The target is a DUF971 domain-containing protein from Nannocystis; the sequence may cover just one domain of it. Its site combines strands, short helices and loops, offering hydrophobic side chains and exposed backbone to a 122-residue nanobody.

Target: MTVPVDLAHHVRDNALEIAWADGLRVRLPVPLLRGWCPCATCQGHAPGLRFHDHGDAITLGHAEEVGAYALGLRFSDGHDSGIFSWSFLRALAEGREPQRV

Starting nanobody: QVQLQESGGGLVQPGGSLRLSCSASGSVLRILFMGWYRQALGKQRELVANIFIGDFTAYIDSVKGRFTISRDNAKNMVYLQMNSLKPEDTAVYFCNANIVPRGGYSPNPFYWGQGTQVTVSS

All structures and binding effects here are computed estimates that only experiments could confirm. Numbering runs sequentially along each chain, not by an antibody scheme. Residues belong to the binder unless marked as the target's, and each trial is compared with the baseline, the best design so far.

## Trial 1

Q: What does Y105L do in CDR3?

A: The predicted effect is neutral. Tyr105 packs against target Arg50, while leucine finds no lasting contact, so the ring seems dispensable. The starting design remains the baseline.

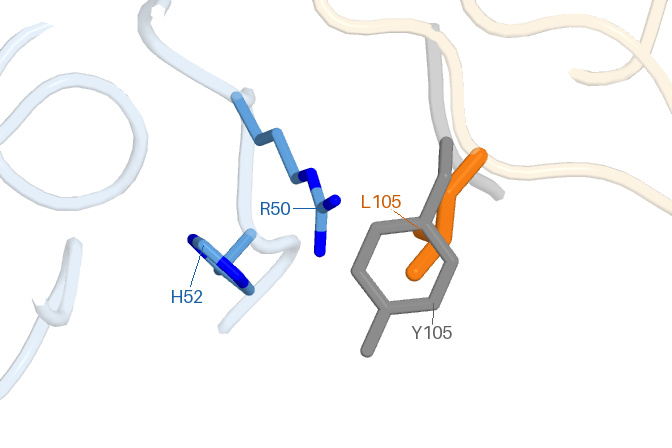
Y105L beside target Arg50 and His52, with the old side chain gray, the new one orange and target residues blue. These views use one predicted model apiece and draw its polar contacts as dashes; only those that persist from model to model count as bonds in the text.

## Trial 2

Q: How does I53R/F56L fare in CDR2?

A: Its predicted effect is negative, and it is dropped. Ile53 touches target Pro29, and Phe56 covers target Asp13, Ala15, Arg27 and Pro29. The variant cannot be docked reliably, and neither mutation can be blamed alone.

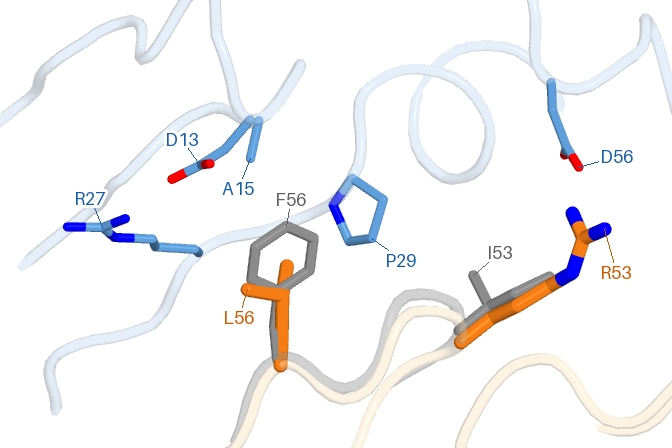
I53R/F56L laid onto the earlier pose, near target Asp13, Ala15, Arg27, Pro29 and Asp56.

## Trial 3

Q: What follows from F33W/A58K, in CDR1 and CDR2?

A: The predicted effect is negative, so the baseline stays. Phe33 rests on target Gly95 and Ala58 on target Val26. Both replacements are larger and may crowd these spots, though the variant's pose is too uncertain to tell.

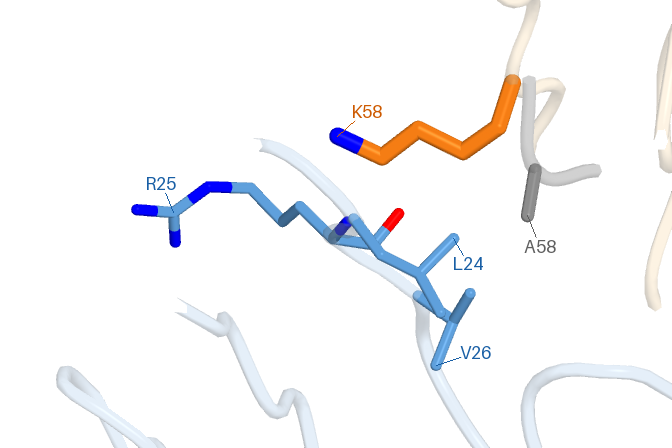
A58K with target Leu24, Arg25 and Val26.

## Trial 4

Q: What about R30Y in CDR1?

A: This mutation has a negative predicted effect and is not kept. Arg30 forms salt bridges with target Asp53 and Asp56, which tyrosine cannot do. With no dependable pose, it is unclear whether the lost charge or the added ring matters.

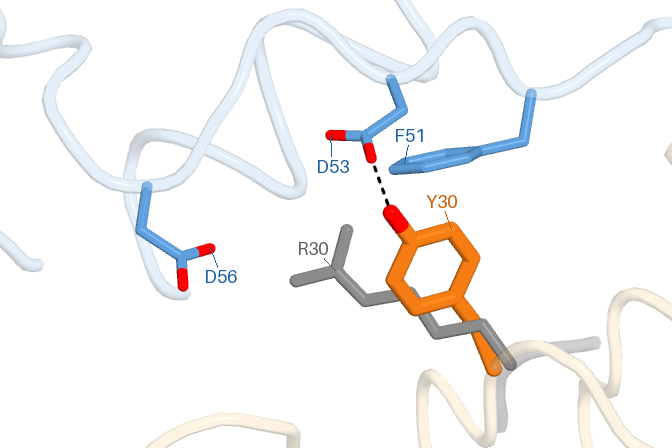
R30Y near target Phe51, Asp53 and Asp56.

## Trial 5

Q: How does CDR3 respond to N98P/P109D?

A: The predicted effect is negative, and the pair is discarded. Both original residues pack on target Trp36, and Asn98 also hydrogen-bonds to it. Proline cannot donate a hydrogen bond, and aspartate may suit an aromatic surface poorly, but no clear pose confirms either explanation.

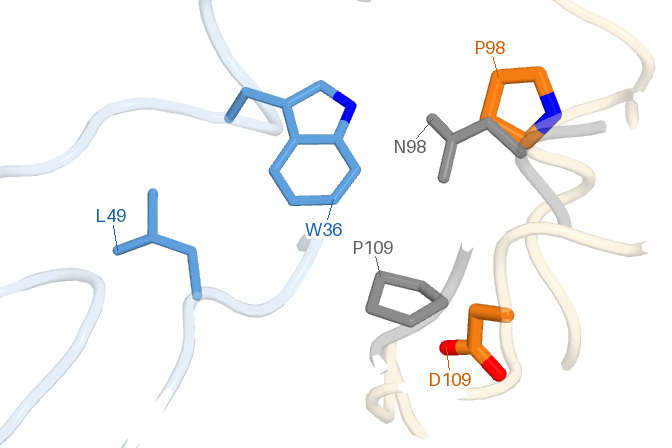
N98P/P109D with target Trp36 and Leu49.

## Trial 6

Q: What comes of F56G/F110Y, in CDR2 and CDR3?

A: Together their predicted effect is neutral, leaving the baseline unchanged. Gly56 gives up the phenylalanine's broad contact and only grazes target Arg27. Tyr110 loses target Trp36 but stays against target Arg96, Glu97 and Pro98, adding a hydrogen bond to that arginine's backbone. The Phe56 ring appears nonessential here.

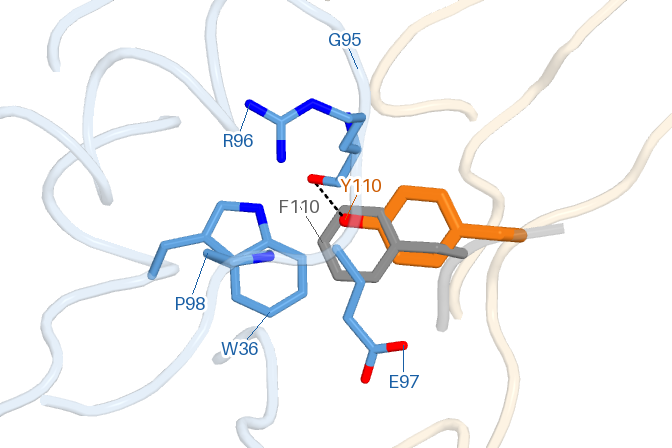
F110Y among target Trp36, Gly95, Arg96, Glu97 and Pro98.

## Trial 7

Q: What does S106G do in CDR3?

A: The predicted effect is positive, and S106G enters the baseline. Ser106 only brushes target Leu49 and Arg50, whereas Gly106 forms a backbone-to-backbone hydrogen bond with target Phe51. Glycine's flexibility probably lets the two loops pair, although some packing by Leu32, Phe52 and Phe56 is lost.

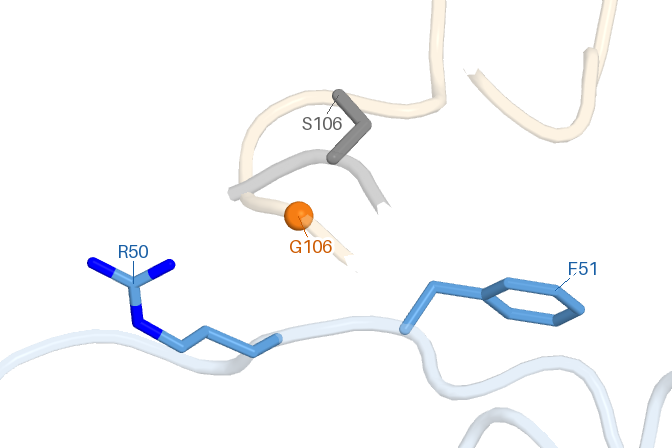
S106G near target Arg50 and Phe51, with the old binder laid onto the new pose.

## Trial 8

Q: How does F52D fare in CDR2?

A: A negative predicted effect rules it out. Phe52 lies on target Val26, Leu28 and Pro29, and the aspartate variant has no reliable pose. Replacing the ring with a small charged group probably leaves this hydrophobic patch poorly covered.

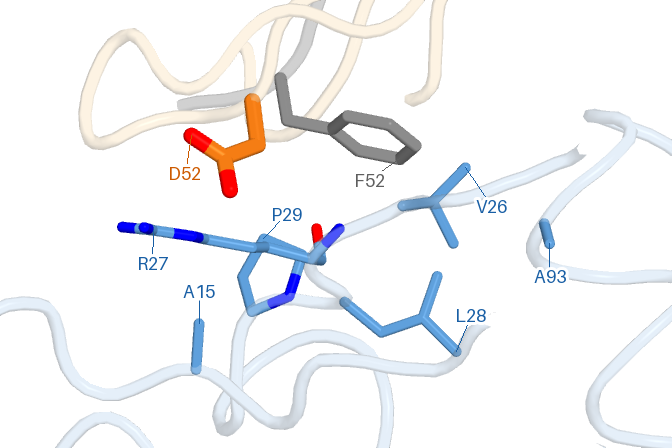
F52D with target Val26, Leu28, Pro29 and Ala93.

## Trial 9

Q: What does F110Y do by itself?

A: Its predicted effect is neutral, and Phe110 stays. Tyrosine keeps most of the ring's packing, including target Trp36, and hydrogen-bonds to the backbone of target Arg96. Contacts elsewhere come and go, with no clear net benefit.

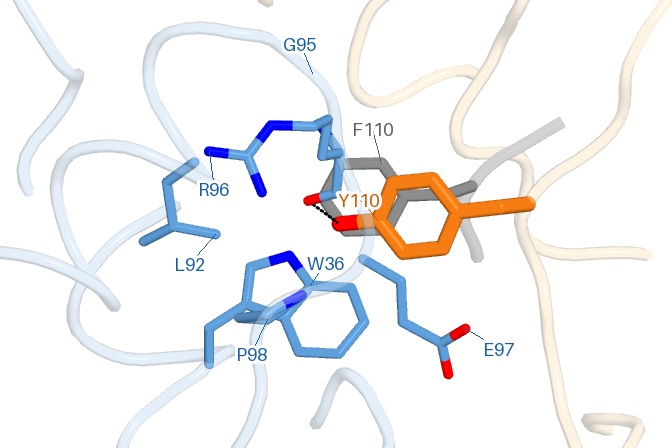
F110Y beside target Trp36, Arg96, Glu97 and Pro98.

## Trial 10

Q: What happens with F52Y/N108V, in CDR2 and CDR3?

A: The predicted effect is neutral, so neither is adopted. Tyr52 keeps the hydrophobic contacts and adds hydrogen bonds to the backbone of target Leu92 and Ala93. Val108 packs on target Trp36 and Phe51, where asparagine merely skimmed target Glu97. Losses may offset this: Pro109 leaves that tryptophan, and Asn96 loses its bond to target Gly95.

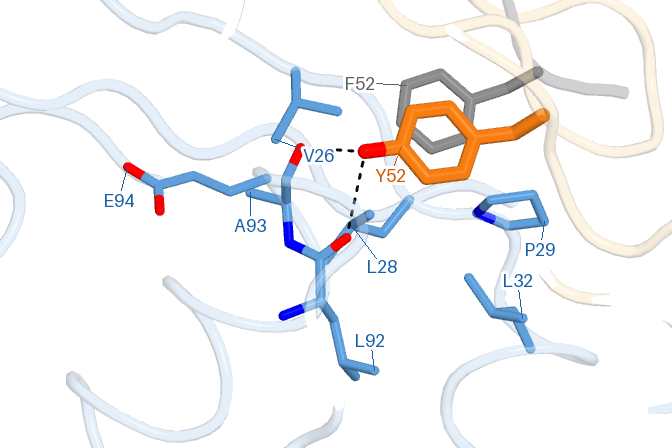
F52Y with target Val26, Leu28, Pro29, Leu92 and Ala93.

## Trial 11

Q: What does I53D do in CDR2?

A: The predicted effect is strongly positive, and I53D joins the baseline. Ile53 now barely reaches target Pro29, so little packing is sacrificed. Elsewhere, Leu32 regains target Trp36, Phe52 regains target Ala93 and Phe56 regains target Pro29, while other contacts fade. Asp53 itself sits near the like-charged target Asp56, so its own contacts do not explain the gain.

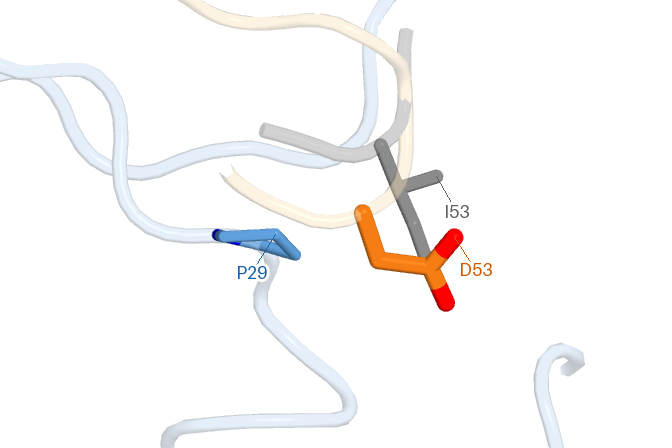
I53D next to target Pro29.

## Trial 12

Q: How does N108V fare alone?

A: Here the predicted effect is negative, and Asn108 stays. Asparagine hardly touches target Leu49 and Glu97, while valine again packs on target Trp36 and Phe51. As in trial 10, Pro109 loses the tryptophan, suggesting that valine displaces a useful neighbour.

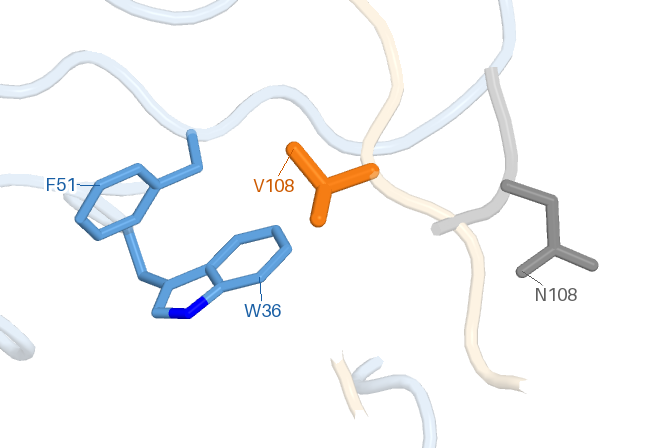
N108V near target Trp36 and Phe51, with the old binder laid onto the new pose.

## Trial 13

Q: What follows from L32V/N96D, in CDR1 and CDR3?

A: The predicted effect is strongly negative, and the baseline holds. Leu32 packs on target Trp36 and Phe51, and Asn96 hydrogen-bonds to the backbone of target Gly95. Valine has less reach and aspartate lacks the amide donor. Either could matter, but the variant yields no trustworthy pose.

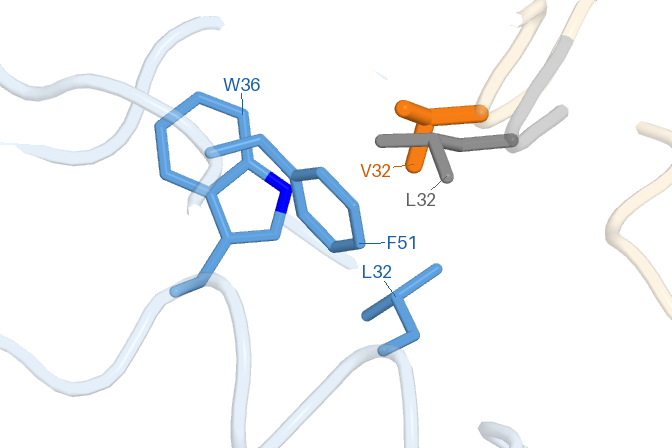
L32V with target Leu32, Trp36 and Phe51.

## Trial 14

Q: How does CDR3 respond to Y105G/F110Y?

A: The pair has a positive predicted effect and is carried forward. Gly105 gives up tyrosine's packing on target Arg50 and its bond to the backbone of target Phe51, while Pro107 moves against that arginine. Tyr110 keeps target Gly95, Arg96 and Glu97 but loses target Trp36 and Pro98. F110Y was neutral earlier, hinting that loop flexibility helps, but neither mutation is isolated on this baseline.

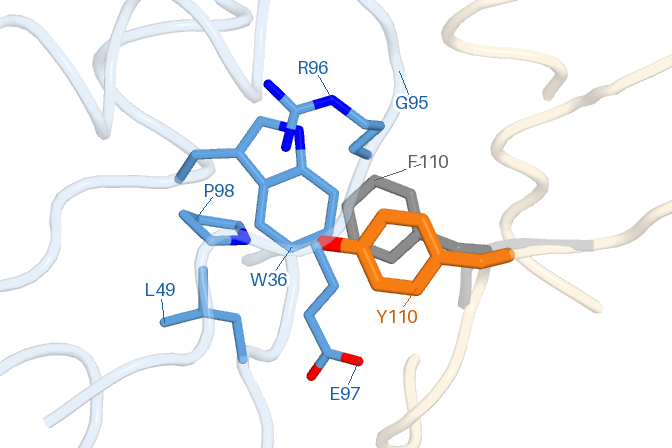
F110Y with target Trp36, Gly95, Arg96, Glu97 and Pro98.

## Trial 15

Q: What about A58V in CDR2?

A: Its predicted effect is strongly negative, so Ala58 remains. Valine keeps alanine's contact with target Val26 and adds target Leu24, but framework Leu47 loses that leucine, and Leu32 and Phe33 also lose packing. Together with the lysine in trial 3, this suggests little spare room.

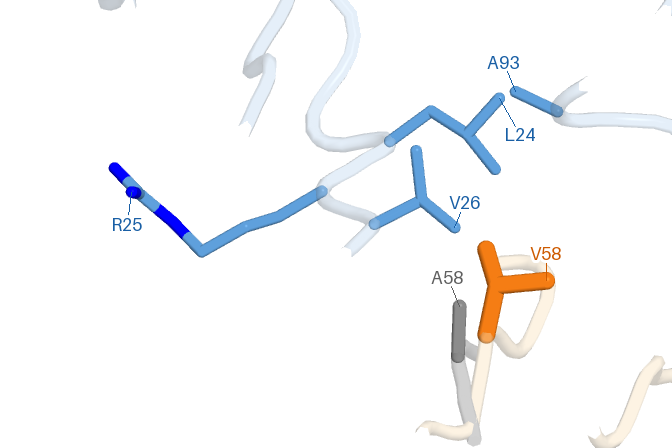
A58V against target Leu24, Arg25 and Val26.

## Trial 16

Q: What comes of F52Y/G104S, in CDR2 and CDR3?

A: The predicted effect is strongly negative, and both are set aside. Tyr52 keeps the ring's packing and again bonds to the backbone of target Leu92 and Ala93. Neither glycine nor serine at 104 holds a target contact. Asn98 loses its bond to target Gly95 and Pro107 leaves target Arg50, but which mutation is responsible is unresolved.

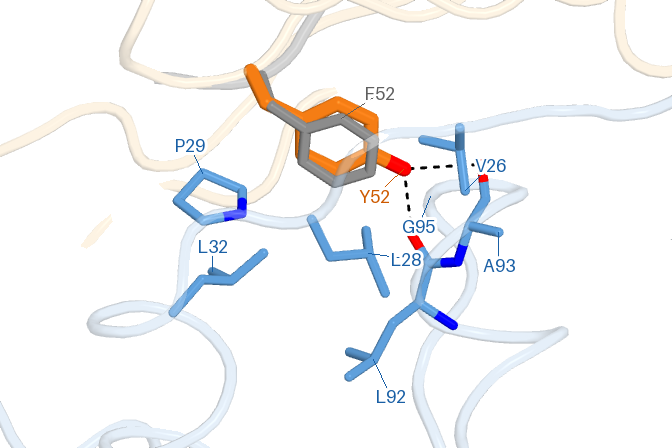
F52Y among target Val26, Leu28, Pro29, Leu92 and Ala93.

## Trial 17

Q: What happens with R30S/P107R, in CDR1 and CDR3?

A: The predicted effect is positive, and the pair enters the baseline. Ser30 abandons the salt bridges to target Asp53 and Asp56, so these are evidently not essential. Arg107 packs on target Arg50, as proline did, despite their like charges, and hydrogen-bonds to the backbone of target Pro47. Gly106 also recovers its bond with target Phe51. Better loop pairing may explain the gain, though neither mutation is tested alone.

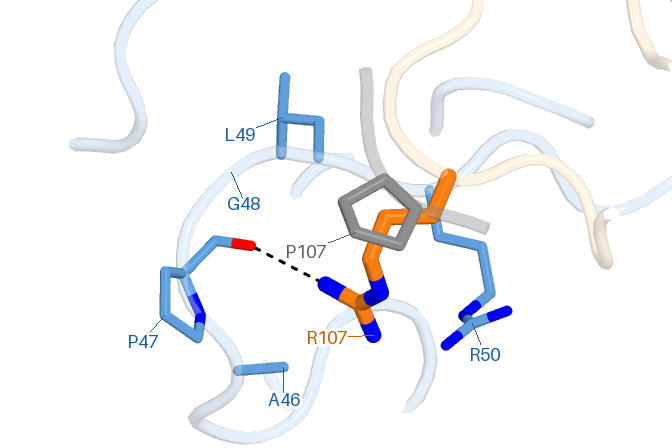
P107R along target Ala46, Pro47, Gly48, Leu49 and Arg50.

## Trial 18

Q: What does F52Y do by itself?

A: The predicted effect is strongly negative, and Phe52 is retained. Phenylalanine packs on target Leu28, Pro29, Leu32 and Ala93, while the tyrosine variant has no credible pose. The hydroxyl may be hard to accommodate on this baseline, although it was tolerated in trial 10.

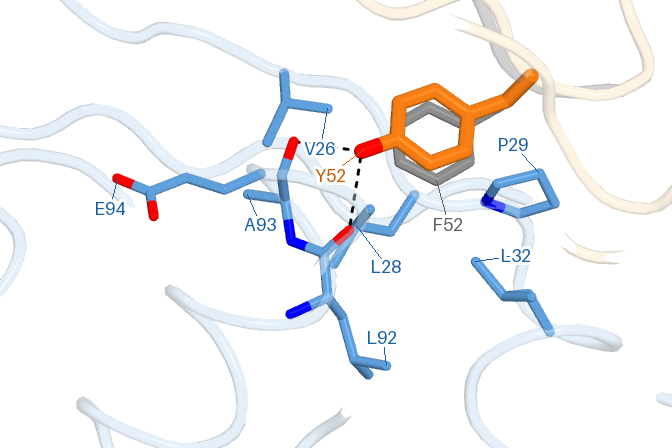
F52Y near target Leu28, Pro29, Leu32, Leu92 and Ala93.

## What the target wants

The best design is that of trial 17, carrying R30S/I53D/Y105G/S106G/P107R/F110Y. Its modelled interface is confident, and its predicted binding is much better than at the start.

Final nanobody: QVQLQESGGGLVQPGGSLRLSCSASGSVLSILFMGWYRQALGKQRELVANIFDGDFTAYIDSVKGRFTISRDNAKNMVYLQMNSLKPEDTAVYFCNANIVPRGGGGRNPYYWGQGTQVTVSS

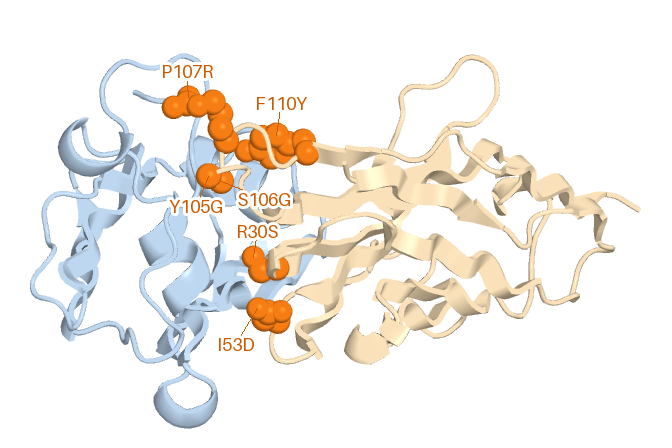
The final complex, with the target pale blue, the binder pale orange and side chains that differ from the start as orange spheres.

The predictions favor a hydrophobic centre: Phe52 on target Leu28, Pro29, Leu32 and Ala93, binder Leu32 on target Trp36 and Phe51, and Pro109 with an aromatic residue at 110 around that tryptophan. Tyr37, Asn50 and Asn98 supply hydrogen bonds to the backbone of target Glu94, Ala93 and Gly95, respectively.

They also favor a small alanine at 58, aspartate at 53 for reasons that remain unclear, and a flexible Gly105–Gly106 segment followed by Arg107, which together bond to the target loop from Pro47 to Phe51.

The changes to avoid, by these estimates, are a charge or hydroxyl at 52, extra bulk at 58, tyrosine at 30 and valine at 108. Added contacts alone are a poor guide, since they often come at a neighbour's expense.